# A nanobody against a phage gp6-like head-tail connector protein

The surface covered by this nanobody had three parts: the end of a helix with the loop that follows it, a second stretch of helix and loop, and a largely hydrophobic C-terminal tail. It belonged to the target, a phage gp6-like head-tail connector protein from an unclassified Aureimonas. All structures and binding effects described here were computed, not measured.

Target sequence: MAPSVADLKAQLTIEHDEDDALLAGKITAATGYMLDYTGRDEIPKGERAASAYREAILLTAAHLYTHRGDGSEIVDIPATARRLVAAYYDWPI

Starting nanobody: DVQLVESGGGLVQPGGSLRLSCAASESNIKYITIAWYRQGPGEQRELVAVITGDGITKYADSVKGRFTISRDNAKNMVYLLMSNLRPEDTAVYYCNRLRRGPWGQGTQVTVSS

Modelled complex:
């Protein structure tokens, strides 16, 4: 299950609602990046995989939010987020 | 969506080499797993090579030792170096994210005498 905007706000200690749409967008982007990193089109079934992706998505979304003003097209997926889901690479060959 | 454009195809003799390029124009592909596929005449599209965001590569058995996939994250590019080409390598080649559409136009590789 993907994290909620409330979860991300708790991670970032945000207590206002003014960035809710922006935060939702970062969660969507982070979810896509973590799936693309592992070569998957959906989060694998299972409680362990769901928890790993949830935490990786939170870390990545928080990173995207805190760096949203860099003006660059460079996206950096935090090493900690990558390590959480690295075991879930899907090798079709 | 990630938009990828293939280039570098052409006509080459058996035993020759080509380098295909996969460019992302609107999205950063750093850390994204990218694959090359090919589709020969009357055949289904098949996976040829994969490169992960961390640079780990895998190849279909039919191309191992002849093809090399690589990436240059600074240029936002993925490449397929094809060596010792054979007529059965003739196909339209596509790059894409694993298990994701839509497909680009592809780039035609023709290996013929």
């Amino acid at each position: 299950m993907a994290p909620s905007v409330a979860d991300l706000k708790a991670q970032l200690t945000i207590e206002h609602d003014e960035d809710d749409a922006l935060l939702a967008g970062k969660i969507t982007a982070a979810t896509g990046y973590m799936l693309d990193y592992t070569g998957r089109d959906e989060i694998p079934k299972g409680e362990r995989a769901a928890s790993a992706y949830r935490e990786a998505i939170l870390l990545t979304a928080a990173h995207l939010y805190t760096h949203r003003g860099d003006g660059s097209e460079i996206v950096d997926i935090p090493a900690t987020a990558r390590r959480l889901v690295a075991a879930y690479y899907d090798w079709p060959i | 969506d990630v938009q990828l454009v293939e280039s570098g195809g052409g006509l080459v003799q058996p035993g020759g080499s080509l380098r295909l390029s996969c460019a992302a124009s609107e999205s950063n592909i750093k850390y994204i797993t990218i694959a090359w596929y090919r589709q020969g005449p009357g055949e289904q599209r098949e996976l040829v090579a994969v490169i992960t965001g961390d640079g780990i590569t895998k190849y279909a058995d039919s191309v191992k030792g002849r093809f090399t996939i690589s990436r240059d994250n600074a240029k936002n590019m993925v490449y397929l170096l094809m060596s010792n080409l054979r007529p059965e390598d003739t196909a339209v080649y596509y790059c894409n994210r694993l298990r994701r559409g839509p497909w680009g136009q592809g780039t035609q590789v023709t290996v013929s005498s």

Numbering is sequential along each chain and follows no antibody scheme. In the starting model, the binder's CDR1 lay against target D36, Y37 and residues from I74 to R82. CDR2 met target Y37, R82 and the tail, while CDR3 reached from target D36 to D90 and P92. Each trial mutated the reference, meaning the best design so far, and was compared with it.

## CDR2 and its neighbouring loops

Trial 1 was D54E, in CDR2. Predicted outcome: a gain of affinity. The aspartate had formed a salt bridge with target R82, rested against Y37 and hydrogen-bonded to both Y37 and Y89. Glutamate kept all of this except the bond to Y89, so the contacts alone did not explain the gain. Its extra methylene may have let the same charge reach R82 with less strain. D54E was carried forward.

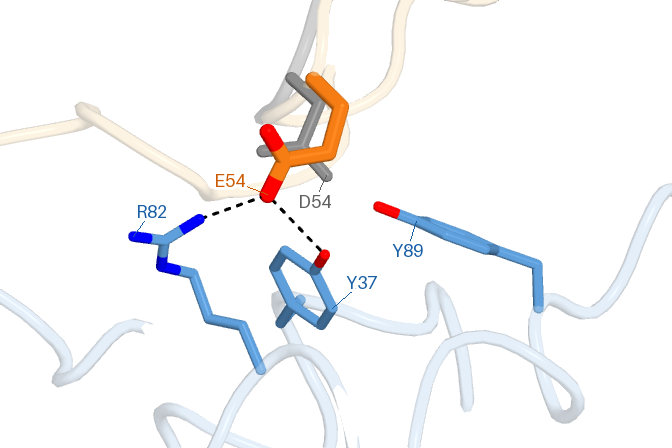
D54E with target Y37, R82 and Y89, showing the old side chain in gray, the new one in orange and the target's residues in blue. Dashes in these pictures mark polar contacts in a single prediction; a bond that most other predictions lack is treated as absent in the text.

The short version for trial 2, K58R + Y59V + R97L: likely no change in predicted binding. In CDR2, R58 lay against target W91 and I93 as the lysine had, and added a hydrogen bond to the I93 backbone. Binder position 59 only grazed I93 with either side chain. In CDR3, L97 gave up the arginine's salt bridge to target D36. A gain and a loss may have cancelled, but the trial could not separate them. The reference stayed as it was.

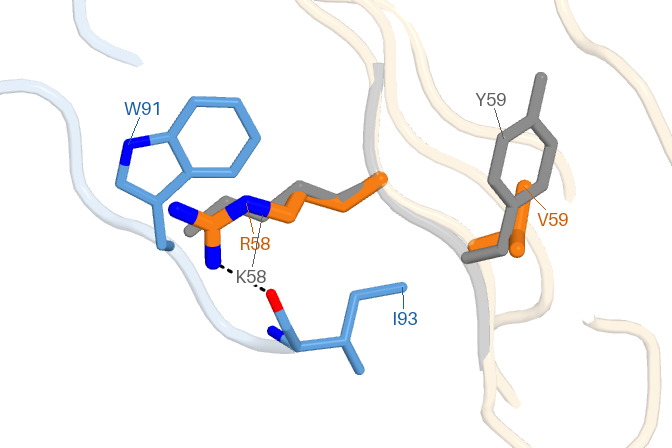
K58R + Y59V beside target W91 and I93.

In trial 3, N28I + Y31F + L98N yielded a far looser predicted binder. In CDR1, I28 lost the asparagine's hydrogen bond to the target V75 backbone, and F31 lay against target V75 and D76, whereas the tyrosine had met Y37, I77 and R82. In CDR3, N98 lost the leucine's packing against target G39 and P92.

The whole binder shifted, picking up other contacts with the tail but losing, among others, the backbone hydrogen bond between binder T33 and target D36. No single mutation could be blamed, and none was kept.

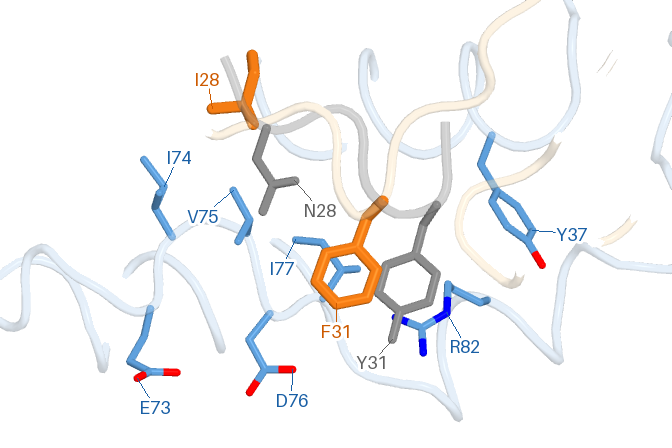
N28I + Y31F with target Y37, R82 and the stretch from E73 to I77.

Trial 4 was E54T. Predicted outcome: a loss of affinity. Threonine only brushed target Y37 and Y89, and both the salt bridge to R82 and the hydrogen bond to Y37 disappeared. Together with trial 1, this suggested that the position benefited from both negative charge and reach. E54 remained.

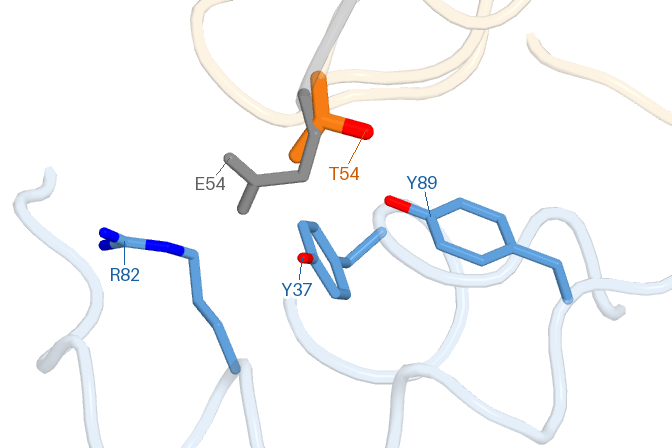
E54T among target Y37, R82 and Y89.

The short version for trial 5, L98Y in CDR3: worse predicted binding. Tyrosine preserved the leucine's packing against target G39 and P92, and also met D90, hydrogen-bonding to its backbone. Elsewhere, however, binder V50 lost contact with target I93. The larger ring may have disturbed the fit along the tail, a reminder that a new hydrogen bond need not pay for itself. L98 was retained.

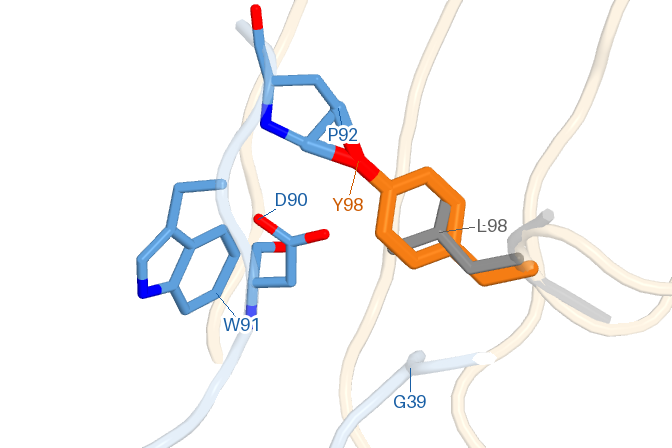
L98Y with target G39, D90, W91 and P92.

Applied to the reference in trial 6, N28T + T52I + E54D gave a looser binder in the prediction. T28 touched target Y33 and I74 but lacked the hydrogen bond to the V75 backbone. In CDR2, I52 covered target Y89 and W91 as threonine had, while D54 kept the R82 salt bridge but let go of Y37. Binder V50 gained contact with target P92, and binder Y31 lost target I77. Undoing trial 1 plausibly contributed, though the other mutations could have too. The set was dropped.

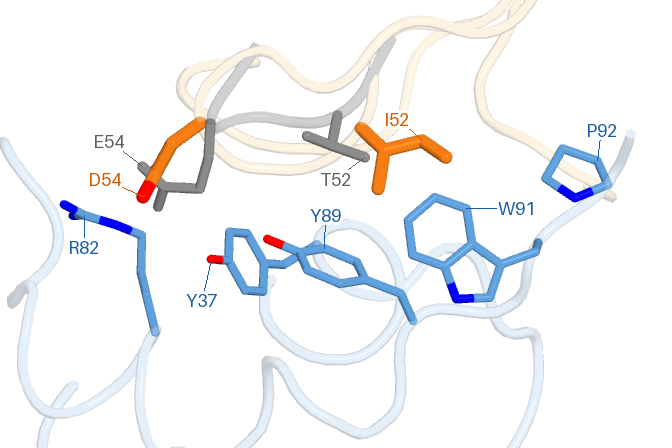
T52I + E54D with target Y37, R82, Y89, W91 and P92.

## Facing target D36 and the tail

Trial 7 combined I32P + T33V + R97Q. Predicted outcome: a large loss of affinity. No reliable bound arrangement emerged, so only the old contacts offered clues. All three binder residues had engaged target D36: I32 by packing, T33 through a backbone-to-backbone hydrogen bond, and R97 through a salt bridge. Proline restricts the backbone, valine lacks threonine's hydroxyl and glutamine has no charge, so any of them might have done the harm. The reference was unchanged.

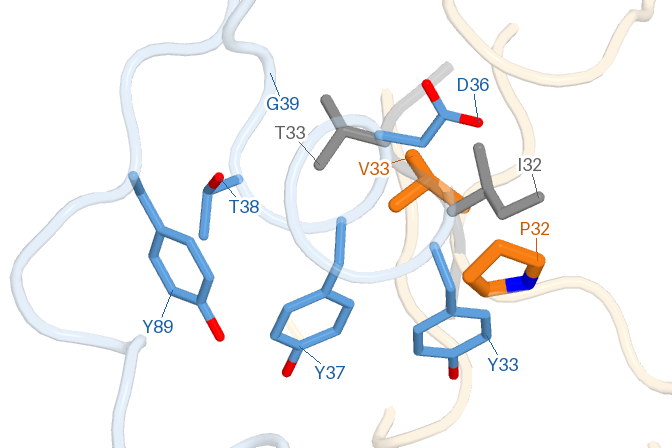
I32P + T33V near target Y33, D36, Y37 and G39.

The short version for trial 8, R99I in CDR3: binding was expected to worsen. The arginine had lain against target D90 and P92 and formed a salt bridge with D90, whereas isoleucine found no lasting contact. A hydrocarbon side chain has nothing to pair with a carboxylate, so the loss of a polar partner for D90 was a reasonable explanation. The mutation was discarded.

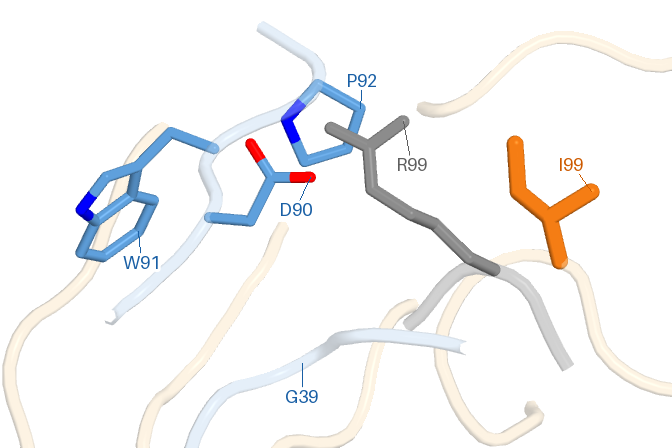
R99I with target G39, D90, W91 and P92.

In trial 9, R97Q alone yielded a far looser predicted binder. With the arginine that had paired with target D36 replaced, the binder could not be placed with confidence. This mutation was thus enough to produce a loss like that of trial 7. Removing the charge was a likely cause, but not a complete explanation, since R97L had been tolerated alongside K58R + Y59V. R97 stayed.

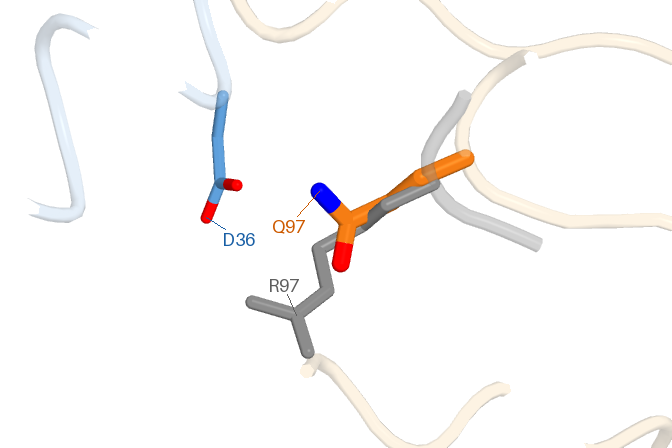
R97Q and target D36.

Trial 10 was Y59T, in CDR2. Predicted outcome: no real change in affinity. Both side chains merely skimmed target I93, and a new hydrogen bond from binder R99 to the target D90 backbone brought no evident benefit. The aromatic ring apparently contributed little at this edge of the interface. The reference kept Y59.

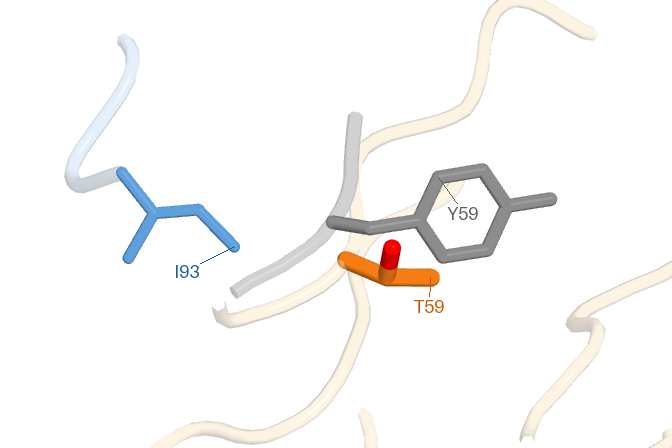
Y59T next to target I93.

The short version for trial 11, K30R + I32V + R99N: better predicted binding. In CDR1, K30 had grazed target D76, and R30 made no persistent contact. V32 still rested on target D36 but no longer reached target Y33. In CDR3, N99 exchanged the arginine's salt bridge and packing for hydrogen bonds to target D90 and the G39 backbone.

Unlike isoleucine, a short amide could engage polar groups on both target segments. That made R99N a plausible contributor, although no variant isolated it. All three mutations entered the reference.

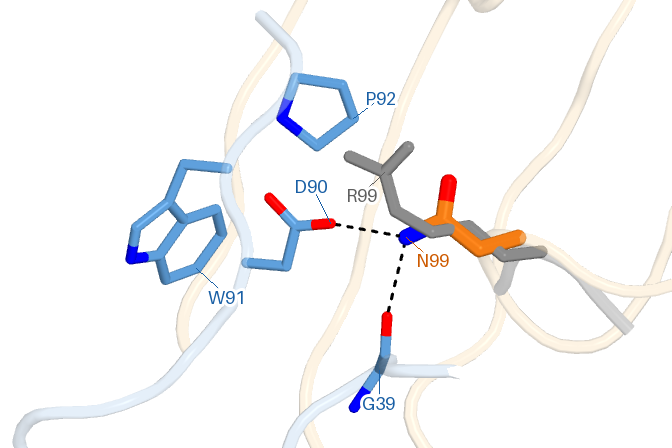
R99N with target G39, D90, W91 and P92.

Applied to this reference in trial 12, R100W gave a binder predicted to be far looser. The CDR3 arginine had formed a salt bridge with target D36, hydrogen-bonded to the R40 backbone and leaned on D41. With tryptophan, no dependable complex was found. A bulky, neutral ring was probably a poor substitute for a flexible, positive side chain between two aspartates. R100 was retained.

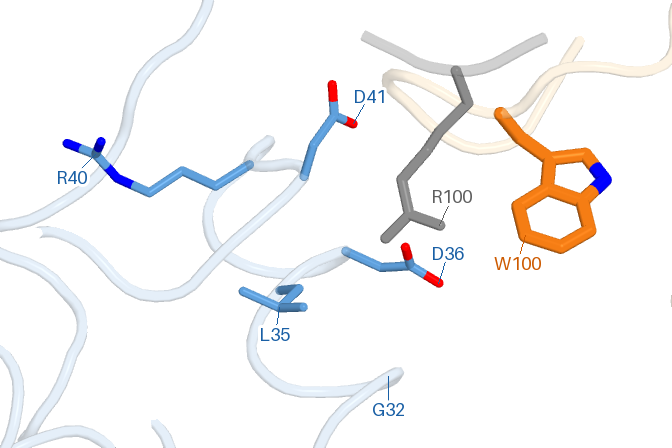
R100W with target G32, L35, D36, R40 and D41.

Trial 13 was R97F. Predicted outcome: a large loss of affinity. Phenylalanine could not replace the salt bridge to target D36, and the binder's placement again became uncertain. Both a polar and an aromatic replacement had now fared badly on their own. This suggested that in trial 2 either the accompanying mutations had compensated or leucine had been easier to accommodate. The reference kept its arginine.

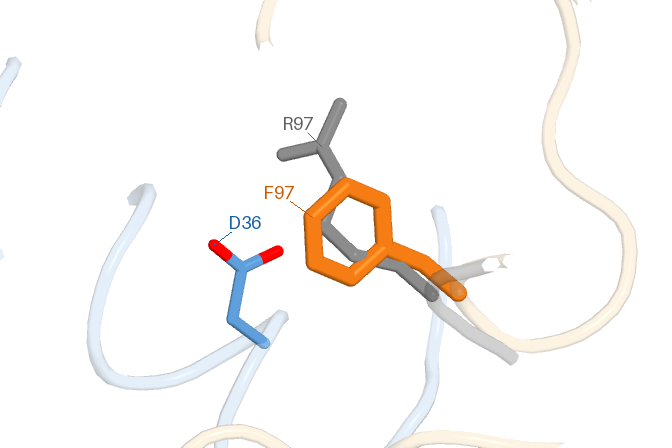
R97F laid onto the earlier design's pose, with target D36.

## Target Y89 and W91, and the rim

The short version for trial 14, T52S in CDR2: likely no change in computed binding. Serine sat against target Y89 and W91 just as threonine had, so the threonine's methyl group seemed dispensable. New contacts from binder N28 to target V75 and from binder Y31 to target D76 made no clear difference. The mutation was not adopted.

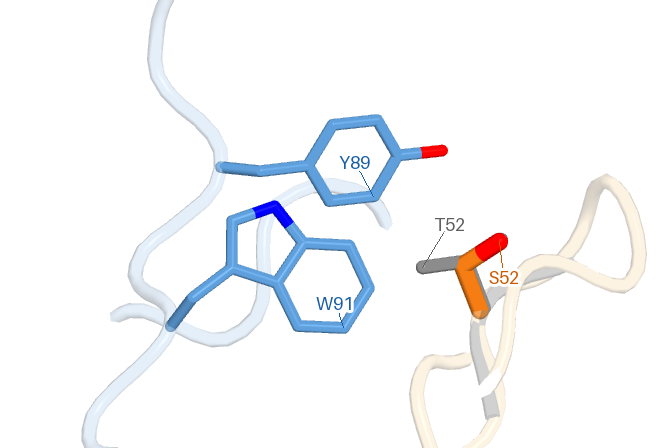
T52S against target Y89 and W91.

In trial 15, T52N yielded a tighter predicted binder. Asparagine maintained the packing against target Y89 and W91 and added a hydrogen bond to Y89. Its amide reaches farther than the hydroxyl of serine or threonine, which may explain why it made a bond that they did not. Binder L98 also gained contact with target D90, and binder Y31 with target D76, although the latter contact had appeared without benefit in trial 14. T52N was carried forward.

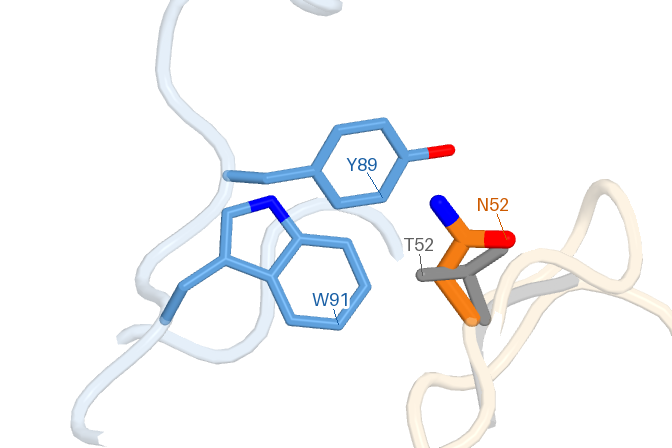
T52N against target Y89 and W91.

Trial 16 was N28S, in CDR1. Predicted outcome: about the same affinity. In this reference the asparagine made only glancing contact with target I74, and serine settled against V75 instead. Trading one small contact at the rim for another seemed to matter little, and N28 stayed.

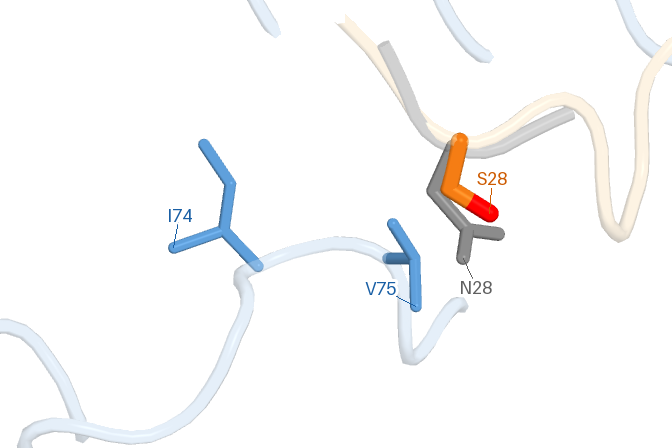
N28S beside target I74 and V75.

The short version for trial 17, T57I in CDR2: no appreciable change in expected binding. Neither side chain held a contact with the target, even though the neighbouring binder residues I56 and K58 both did. Adjacent side chains in an extended strand often point in opposite directions, which could account for this. The reference stood.

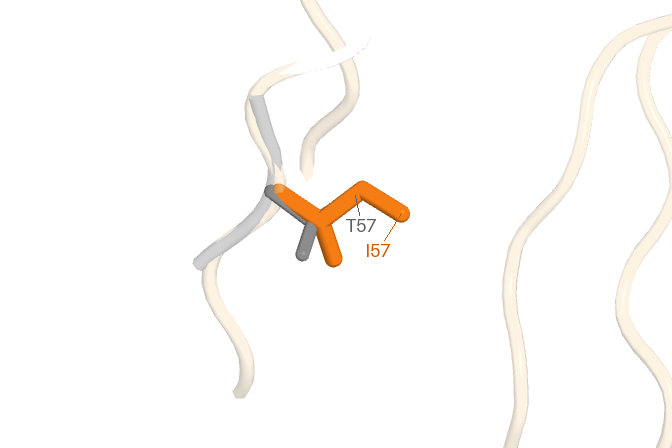
T57I, with no target residue close enough to be drawn.

## The whole interface

The best design overall was the one from trial 15, carrying K30R + I32V + T52N + D54E + R99N. It was predicted to bind far better than the starting nanobody, and its interface was modelled with confidence.

Final nanobody: DVQLVESGGGLVQPGGSLRLSCAASESNIRYVTIAWYRQGPGEQRELVAVINGEGITKYADSVKGRFTISRDNAKNMVYLLMSNLRPEDTAVYYCNRLNRGPWGQGTQVTVSS

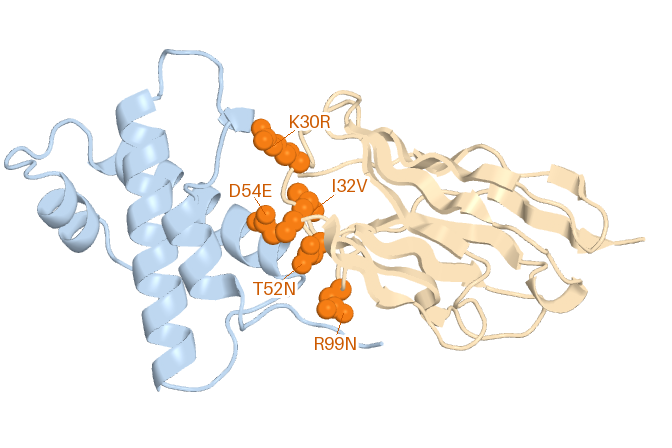
The final complex, with the target in pale blue, the binder in pale orange and the side chains that differ from the start as orange spheres.

Around target D36, the predictions favored arginines at binder positions 97 and 100, alongside the backbone hydrogen bond from binder T33. Between target G39 and the tail, they favored leucine over tyrosine at binder position 98, and a side chain capable of polar contact with D90 at position 99.

In CDR2, they favored glutamate at 54, to reach target Y37 and R82, and asparagine at 52, to hydrogen-bond to target Y89. Binder L47, V50, I56 and K58 covered the hydrophobic tail from W91 to I93, and binder Y31 lay against target Y37, D76, I77 and R82, though none of these was tested alone. Binder positions 28, 57 and 59 tolerated the single mutations tried.

The changes to avoid, by these predictions, were replacing binder R97 or R100 alone with a neutral residue, shortening or neutralizing E54, enlarging L98 to tyrosine, and putting a purely hydrophobic side chain at position 99.